# Mutants of a minibinder against a FixJ family response regulator

A phenylalanine stands out at this site, set in a loop just after a lysine and a proline and close to a helix that offers several leucines. The target is a FixJ family two-component response regulator from Burkholderiaceae, and the binder is a helical protein of 63 residues.

Target sequence: MAIVYLVDDDALIRRSLAGLLKSAGHTATCFESGEAFLASETVAQACCILLDLKLGGMNGLDVQRALIERGTAIPVIFISSHGEEEVVDKALRQGAIAFFHKPFSVDRILALIDEIGTRQRSAASPS

Starting binder: SARDALIEEIRRRLLADSDDAEVVEVFVEFLRRQGMDLEQLRGYFRVMLRYVRMARRERRAAQ

Modelled complex:
């Protein structure tokens, strides 16, 4: 069970992915823009962030940079129908854990989310 | 095409297990827009079918 933040300005994507995440036992909190997402005060509760590269306002790389500047250590996964090799390389160098081009495999994304949740549970088991 | 034929079969089968046609149309439009190959479509179908069945069960249990 993981809380997944989804940032995408496409209502079809938000509705479809939220349903698919729910069927896998996860909860999706959706944002229609990078600005709305960054205004949220509960980002630290998310297991990971599914972040569209192409947004109407701030683009996904700008959102990623803002998270870094705030010291937020939440894993970022990009999803995009855009992403030339140099953009993908930049996202990964800045710390994104994965980049999925649309169309993407639902099984691979769900498996990655499950793995992140497991790792976070292990890392949160201190002395 | 084989892709278009599979998407139409998915639509029909999702509708058979759902009493919310709007959700099914949202899913079908998502499949059409993404340019998926047949393997990807089959993967999405499994997860989408699970969703519509779960939603139907939840509605029935709420009565």
């Amino acid at each position: 069970m993981a809380i997944v933040y989804l940032v995408d300005d496409d209502a079809l994507i938000r509705r479809s992915l939220a349903g698919l995440l729910k069927s896998a036992g996860h909860t999706a909190t959706c944002f229609e823009s990078g600005e709305a997402f960054l205004a949220s005060e509960t980002v630290a509760q998310a297991c990971c962030i599914l972040l569209d590269l192409k947004l109407g306002g701030m683009n996904g790389l700008d959102v990623q940079r803002a998270l870094i500047e705030r010291g937020t250590a939440i894993p970022v996964i990009f999803i995009s129908s855009h992403g030339e090799e140099e953009v993908v390389d930049k996202a990964l160098r800045q710390g994104a854990i994965a980049f999925f081009h649309k169309p993407f495999s639902v099984d691979r994304i769900l498996a990655l989310i499950d793995e992140i949740g497991t790792r976070q549970r292990s890392a949160a088991s201190p002395s | 095409s084989a892709r278009d034929a599979l998407i139409e079969e998915i639509r029909r089968r999702l509708l058979a297990d759902s009493d919310d046609a709007e959700v099914v149309e949202v899913f079908v439009e998502f499949l059409r827009r993404q340019g998926m190959d047949l393997e990807q479509l089959r993967g999405y179908f499994r997860v989408m079918l699970r969703y519509v069945r779960m939603a139907r069960r939840e509605r029935r249990a709420a009565q």

All structures here are predicted, and every change in binding is a model's assessment of them rather than a measurement.

The binder's helix 2 lies along target L12 to L20, while helix 3 reaches target K22 and S23, the loop around F104, and V106 to L110. Each mutant is made from, and compared with, the reference, meaning the best design so far.

## Helices 2 and 3 along the target surface

E29D is predicted to bind far worse than the starting design. The glutamate in helix 2 rests against target L12, whereas the mutant yields no reliable model of the complex. Aspartate keeps the charge but is shorter and less suited to a helix, and either difference may matter.

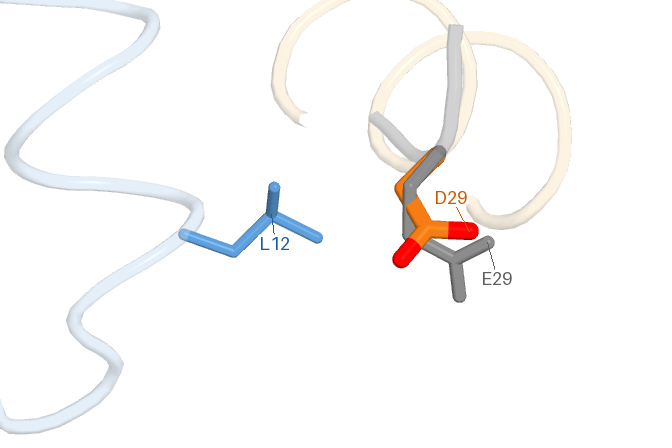
E29D near target L12, with the old side chain in gray, the new one in orange and target residues in blue. Each close-up shows one of several predicted models, with close polar atoms joined by dashes; a bond that most other predictions lack is treated as absent in the text.

R33I+R50Y also ranks far worse. In the reference, R33 forms a salt bridge with target D10 and leans on L12, while R50 touches target S23 and hydrogen-bonds to its backbone. Isoleucine cannot pair with an acid, but the mutant's placement is uncertain and neither mutation can be blamed individually.

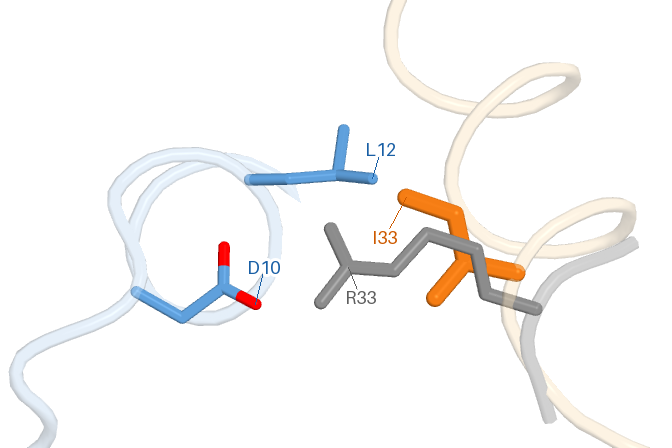
R33I with target D10 and L12.

Q34M is predicted to bind better. The glutamine in helix 2 only grazes target I13, K102 and P103, whereas methionine settles against K102, P103 and F104. A flexible nonpolar chain probably suits the two rings and the hydrocarbon stem of the lysine better than an amide does. This mutant becomes the reference.

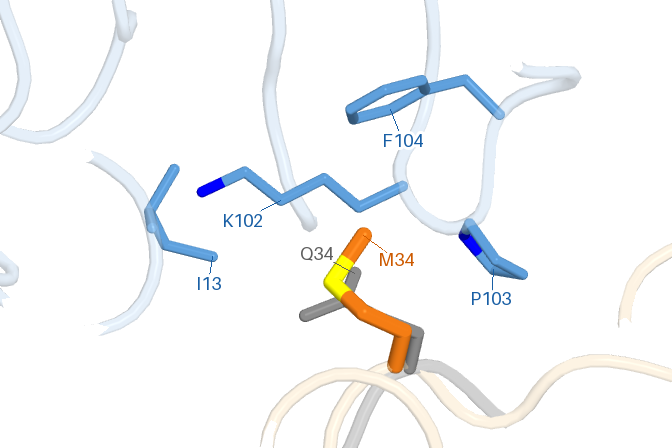
Q34M with target I13, K102, P103 and F104.

Y51I is strongly disfavored by the calculation. The tyrosine in helix 3 covers target G19, K22 and S23, and without it the binder has no dependable docked position. Glycine leaves a flat patch on a helix, which a ring plausibly covers better than a short, branched side chain.

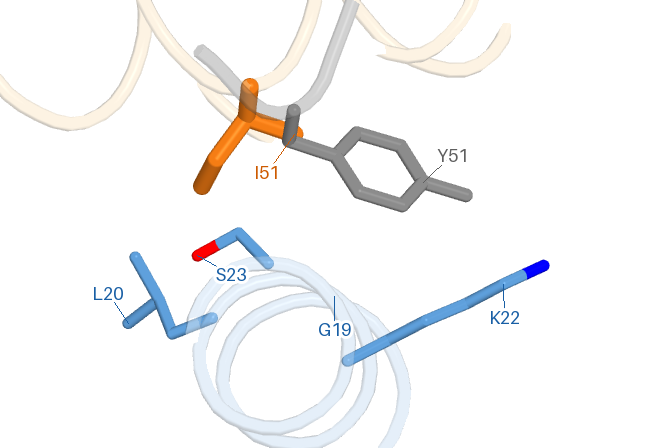
Y51I with target G19, L20, K22 and S23.

## The target loop and its neighboring helices

G43E is expected to enhance affinity. Glycine in helix 3 scarcely reaches target V106. Glutamate lies against target S105, V106 and D107, and hydrogen-bonds to S105 and the V106 backbone. Backbone amides at the start of a helix are good partners for a carboxylate, and the gain apparently outweighs the like charge of nearby D107. G43E is carried forward with Q34M.

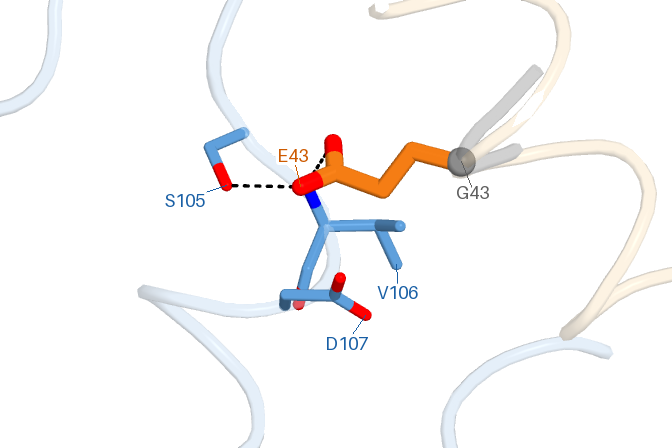
G43E with target S105, V106 and D107.

Y44F underperforms in silico. The helix 3 ring still meets target L20 and V106 and now rests on F104, but its hydrogen bond to the F104 backbone is gone. Binder R50 also stops packing against target S23. Since only a hydroxyl is removed, that hydrogen bond is the likeliest source of the difference.

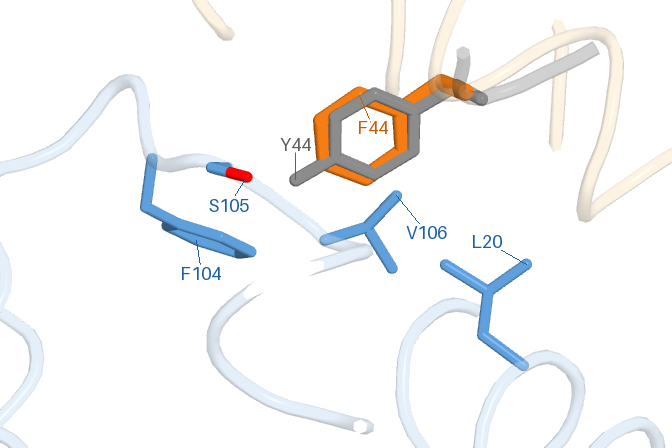
Y44F with target L20, F104, S105 and V106.

F27Q+G35W is predicted to bind much worse. In the reference, F27 of helix 2 sits on target S16 and L20, and G35 in the binder's loop brushes P103. The mutant cannot be placed with confidence. Lost aromatic packing or bulk in the loop could each be responsible.

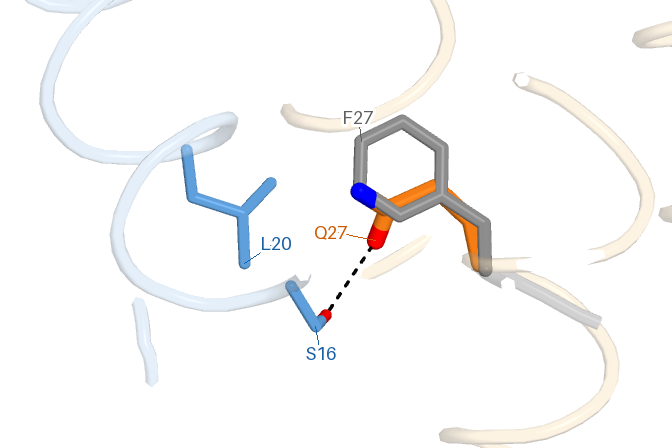
F27Q with target S16 and L20.

M34Q+E43S ranks worse. Glutamine 34 returns to glancing contact with target I13, K102 and P103. Serine 43 hydrogen-bonds to target D107 but gives up the glutamate's packing and its bonds to S105 and V106. Removing the like charge does not rescue the pair, although the reversal of Q34M obscures the serine's own effect.

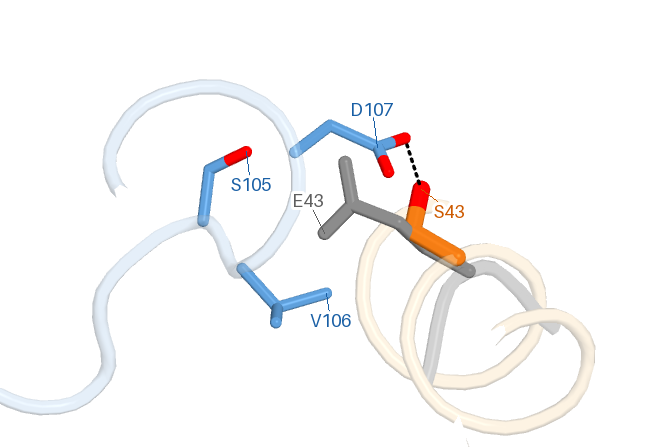
E43S with target S105, V106 and D107.

## The charged rim and the middle of helix 3

E22L is expected to reduce affinity. The glutamate in helix 2 forms a salt bridge with target R15, while leucine finds no lasting partner. The bridge from binder E58 to target K22 also disappears. This edge position seems to need charge more than hydrophobic bulk.

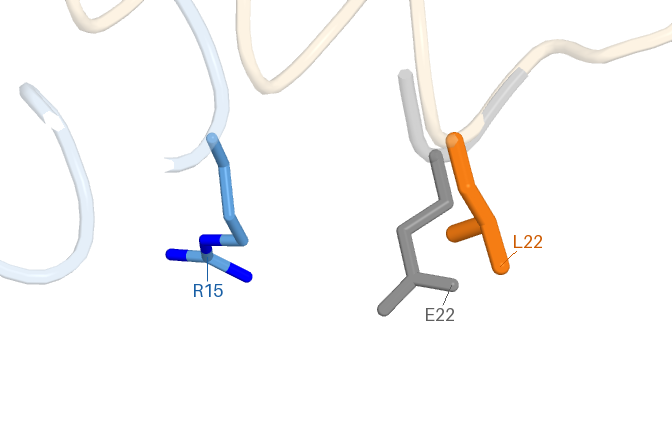
E22L with target R15.

E22P+R33E is likewise disfavored. Proline makes no stable contact in place of the bridge to target R15, and may strain the helix. Glutamate 33 still touches target L12 but replaces the bridge to D10 with a like charge. The two effects cannot be separated.

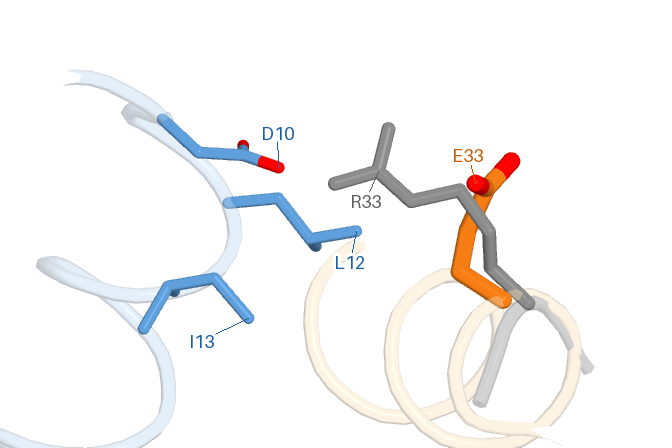
R33E with target D10, L12 and I13.

D17N+V47A ranks about level with the reference, which is retained. Position 17, in helix 1, has no persistent target contact with either residue. V47 in helix 3 touches target L20, V106 and L110, and alanine keeps only V106, a loss that is not reflected in the outcome.

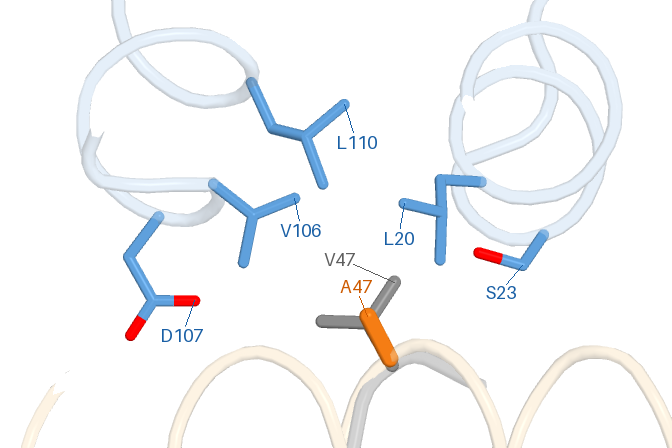
V47A with target L20, S23, V106, D107 and L110.

Y44M+R50Q is predicted to bind far worse. Methionine retains target V106 but loses L20 and the bond to the F104 backbone. Glutamine 50 bonds to the backbone of target S23, where arginine packs in the reference. Binder E43 also loses its packing on S105 and V106 and its bond to the V106 backbone. The result agrees with Y44F in suggesting a need for tyrosine, though R50Q may contribute.

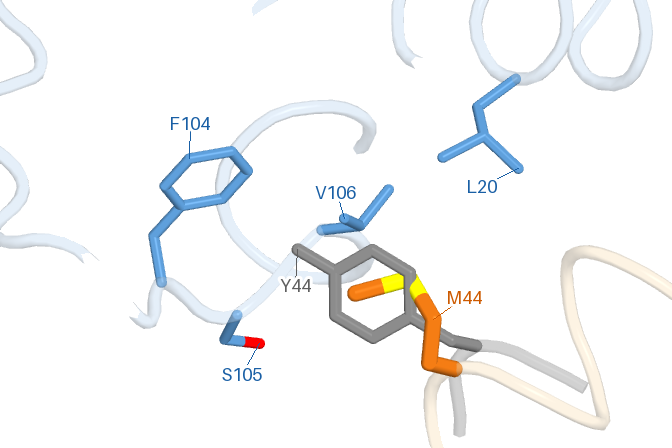
Y44M with target L20, F104, S105 and V106.

## Packing around target P103, L12 and L20

V23I+Q40M outperforms the reference in silico. Isoleucine in helix 2 just reaches target R15, where valine has no regular contact. At position 40 in helix 3, glutamine touches only target P103, while methionine extends across P103, F104 and S105. That wider coverage is the more obvious explanation, but neither mutation is tested alone. Both enter the reference.

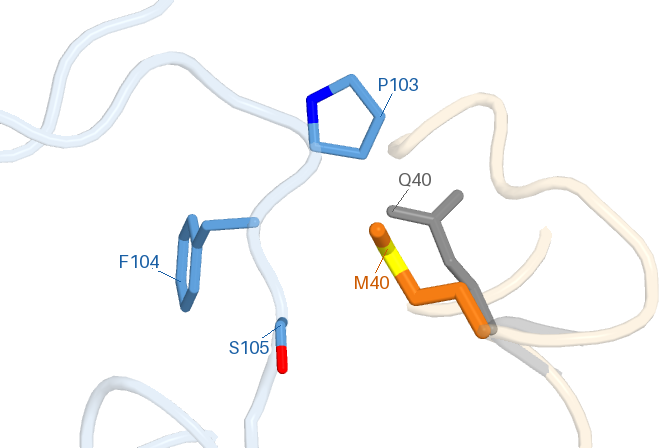
Q40M with target P103, F104 and S105.

E29A ranks far worse. Alanine still touches target L12, so the local contacts do not explain the size of the drop. Elsewhere, binder E43 loses its bond to the target V106 backbone and binder M48 leaves L20. Together with E29D, this suggests that the full glutamate side chain matters, beyond its charge alone.

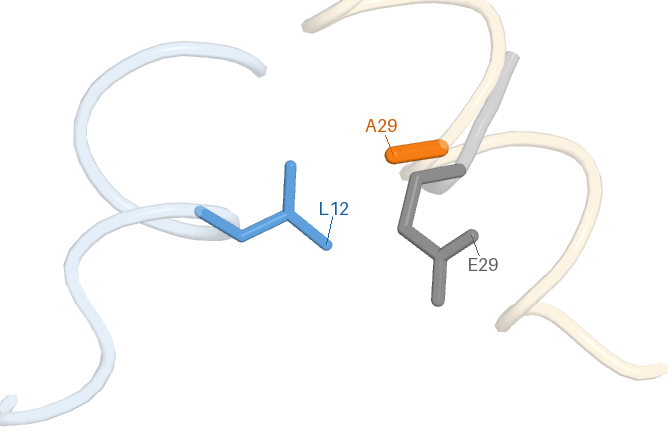
E29A with target L12.

F30L+E43H is expected to reduce affinity sharply. F30 in helix 2 spans target L12, I13 and S16, but leucine reaches only S16. Histidine 43 keeps the V106 backbone bond and the D107 contact, yet loses the bond to S105. New packing of binder V26 on S16 and binder M36 on P103 evidently fails to compensate, and either mutation could account for the loss.

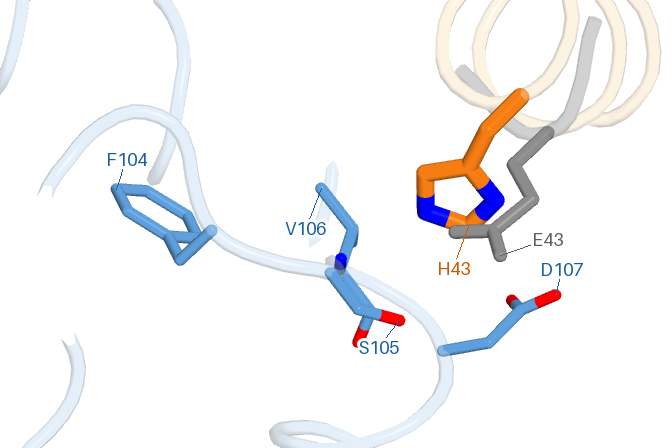
E43H with target F104, S105, V106 and D107.

R33K+V47A is predicted to bind about as well as the reference and is not adopted. Lysine preserves both the salt bridge to target D10 and the contact with L12. Alanine 47 only skims target L20, S23 and V106, and binder F27 loses L20. Either basic residue appears adequate at position 33.

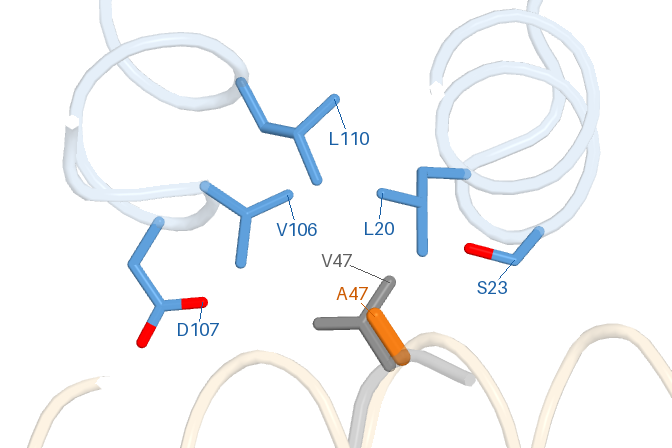
V47A, from the R33K+V47A mutant, with target L20, S23, V106, D107 and L110.

V47A alone also leaves the ranking essentially unchanged, and valine stays. Its packing on target L20, V106 and L110 again gives way to faint contacts. Binder F27 and M48 lose L20, and binder Y51 loses S23. The contacts do not explain why all this is tolerated.

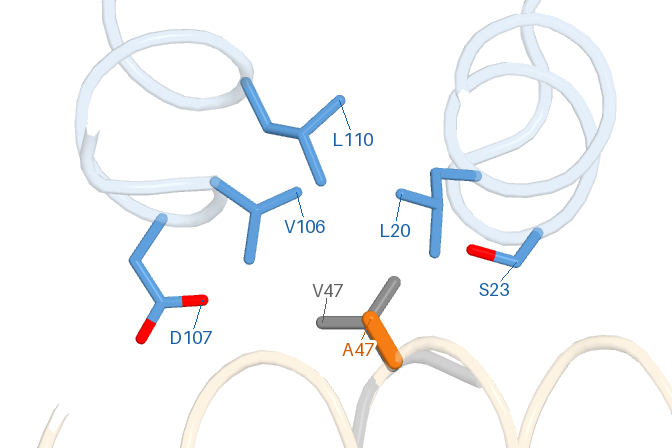
V47A with target L20, S23, V106, D107 and L110.

M36S is disfavored by the calculation. Both side chains in the binder's loop make only marginal contact with target P103. However, binder F30 loses target L12, and binder Y44 and M48 lose L20, so the methionine may act indirectly by helping to position the two helices.

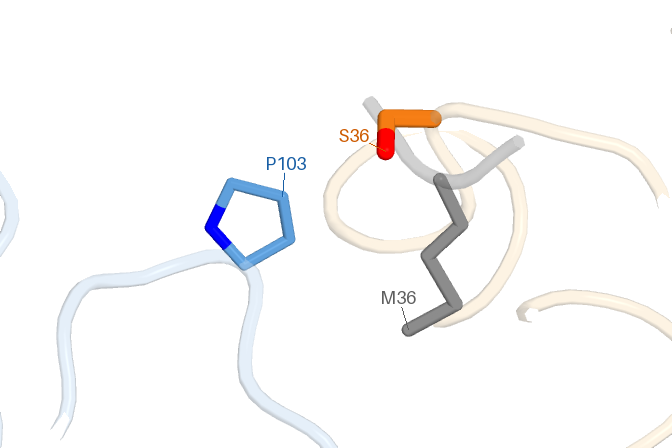
M36S with target P103.

## The interface as a whole

The best design carries V23I+Q34M+Q40M+G43E. It is predicted to bind far better than the starting design, with a confidently modelled interface.

Final binder: SARDALIEEIRRRLLADSDDAEIVEVFVEFLRRMGMDLEMLREYFRVMLRYVRMARRERRAAQ

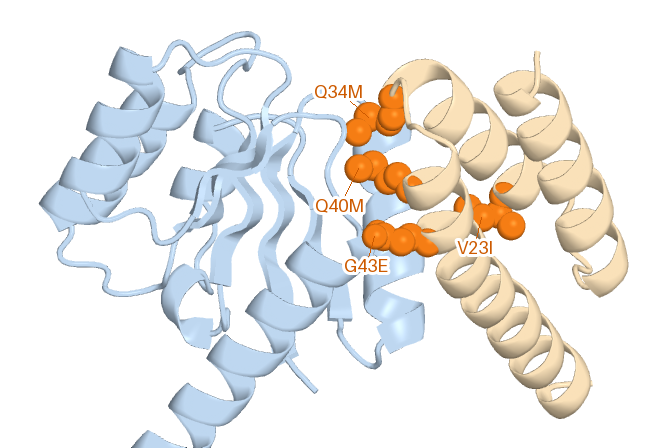
The final complex, with the target in pale blue, the binder in pale orange and side chains that differ from the start as orange spheres.

The predictions favor nonpolar cover over the target's K102 to F104 loop, supplied by methionine at binder position 34 and probably at 40. Beside it they favor hydrogen bonds to the target backbone, from tyrosine at 44 and glutamate at 43. Along the target's L12 to S23 helix they favor tyrosine at 51 and, on the evidence of paired mutations only, phenylalanines at 27 and 30. At the rim, they favor an acid at 22 facing target R15 and accept arginine or lysine at 33 facing D10.

Position 47 tolerates alanine without a predicted gain. The calculations argue against shortening E29, replacing M36 with serine, removing the Y44 hydroxyl, exchanging the Y51 ring for a branched side chain, or giving up the salt bridge to target R15.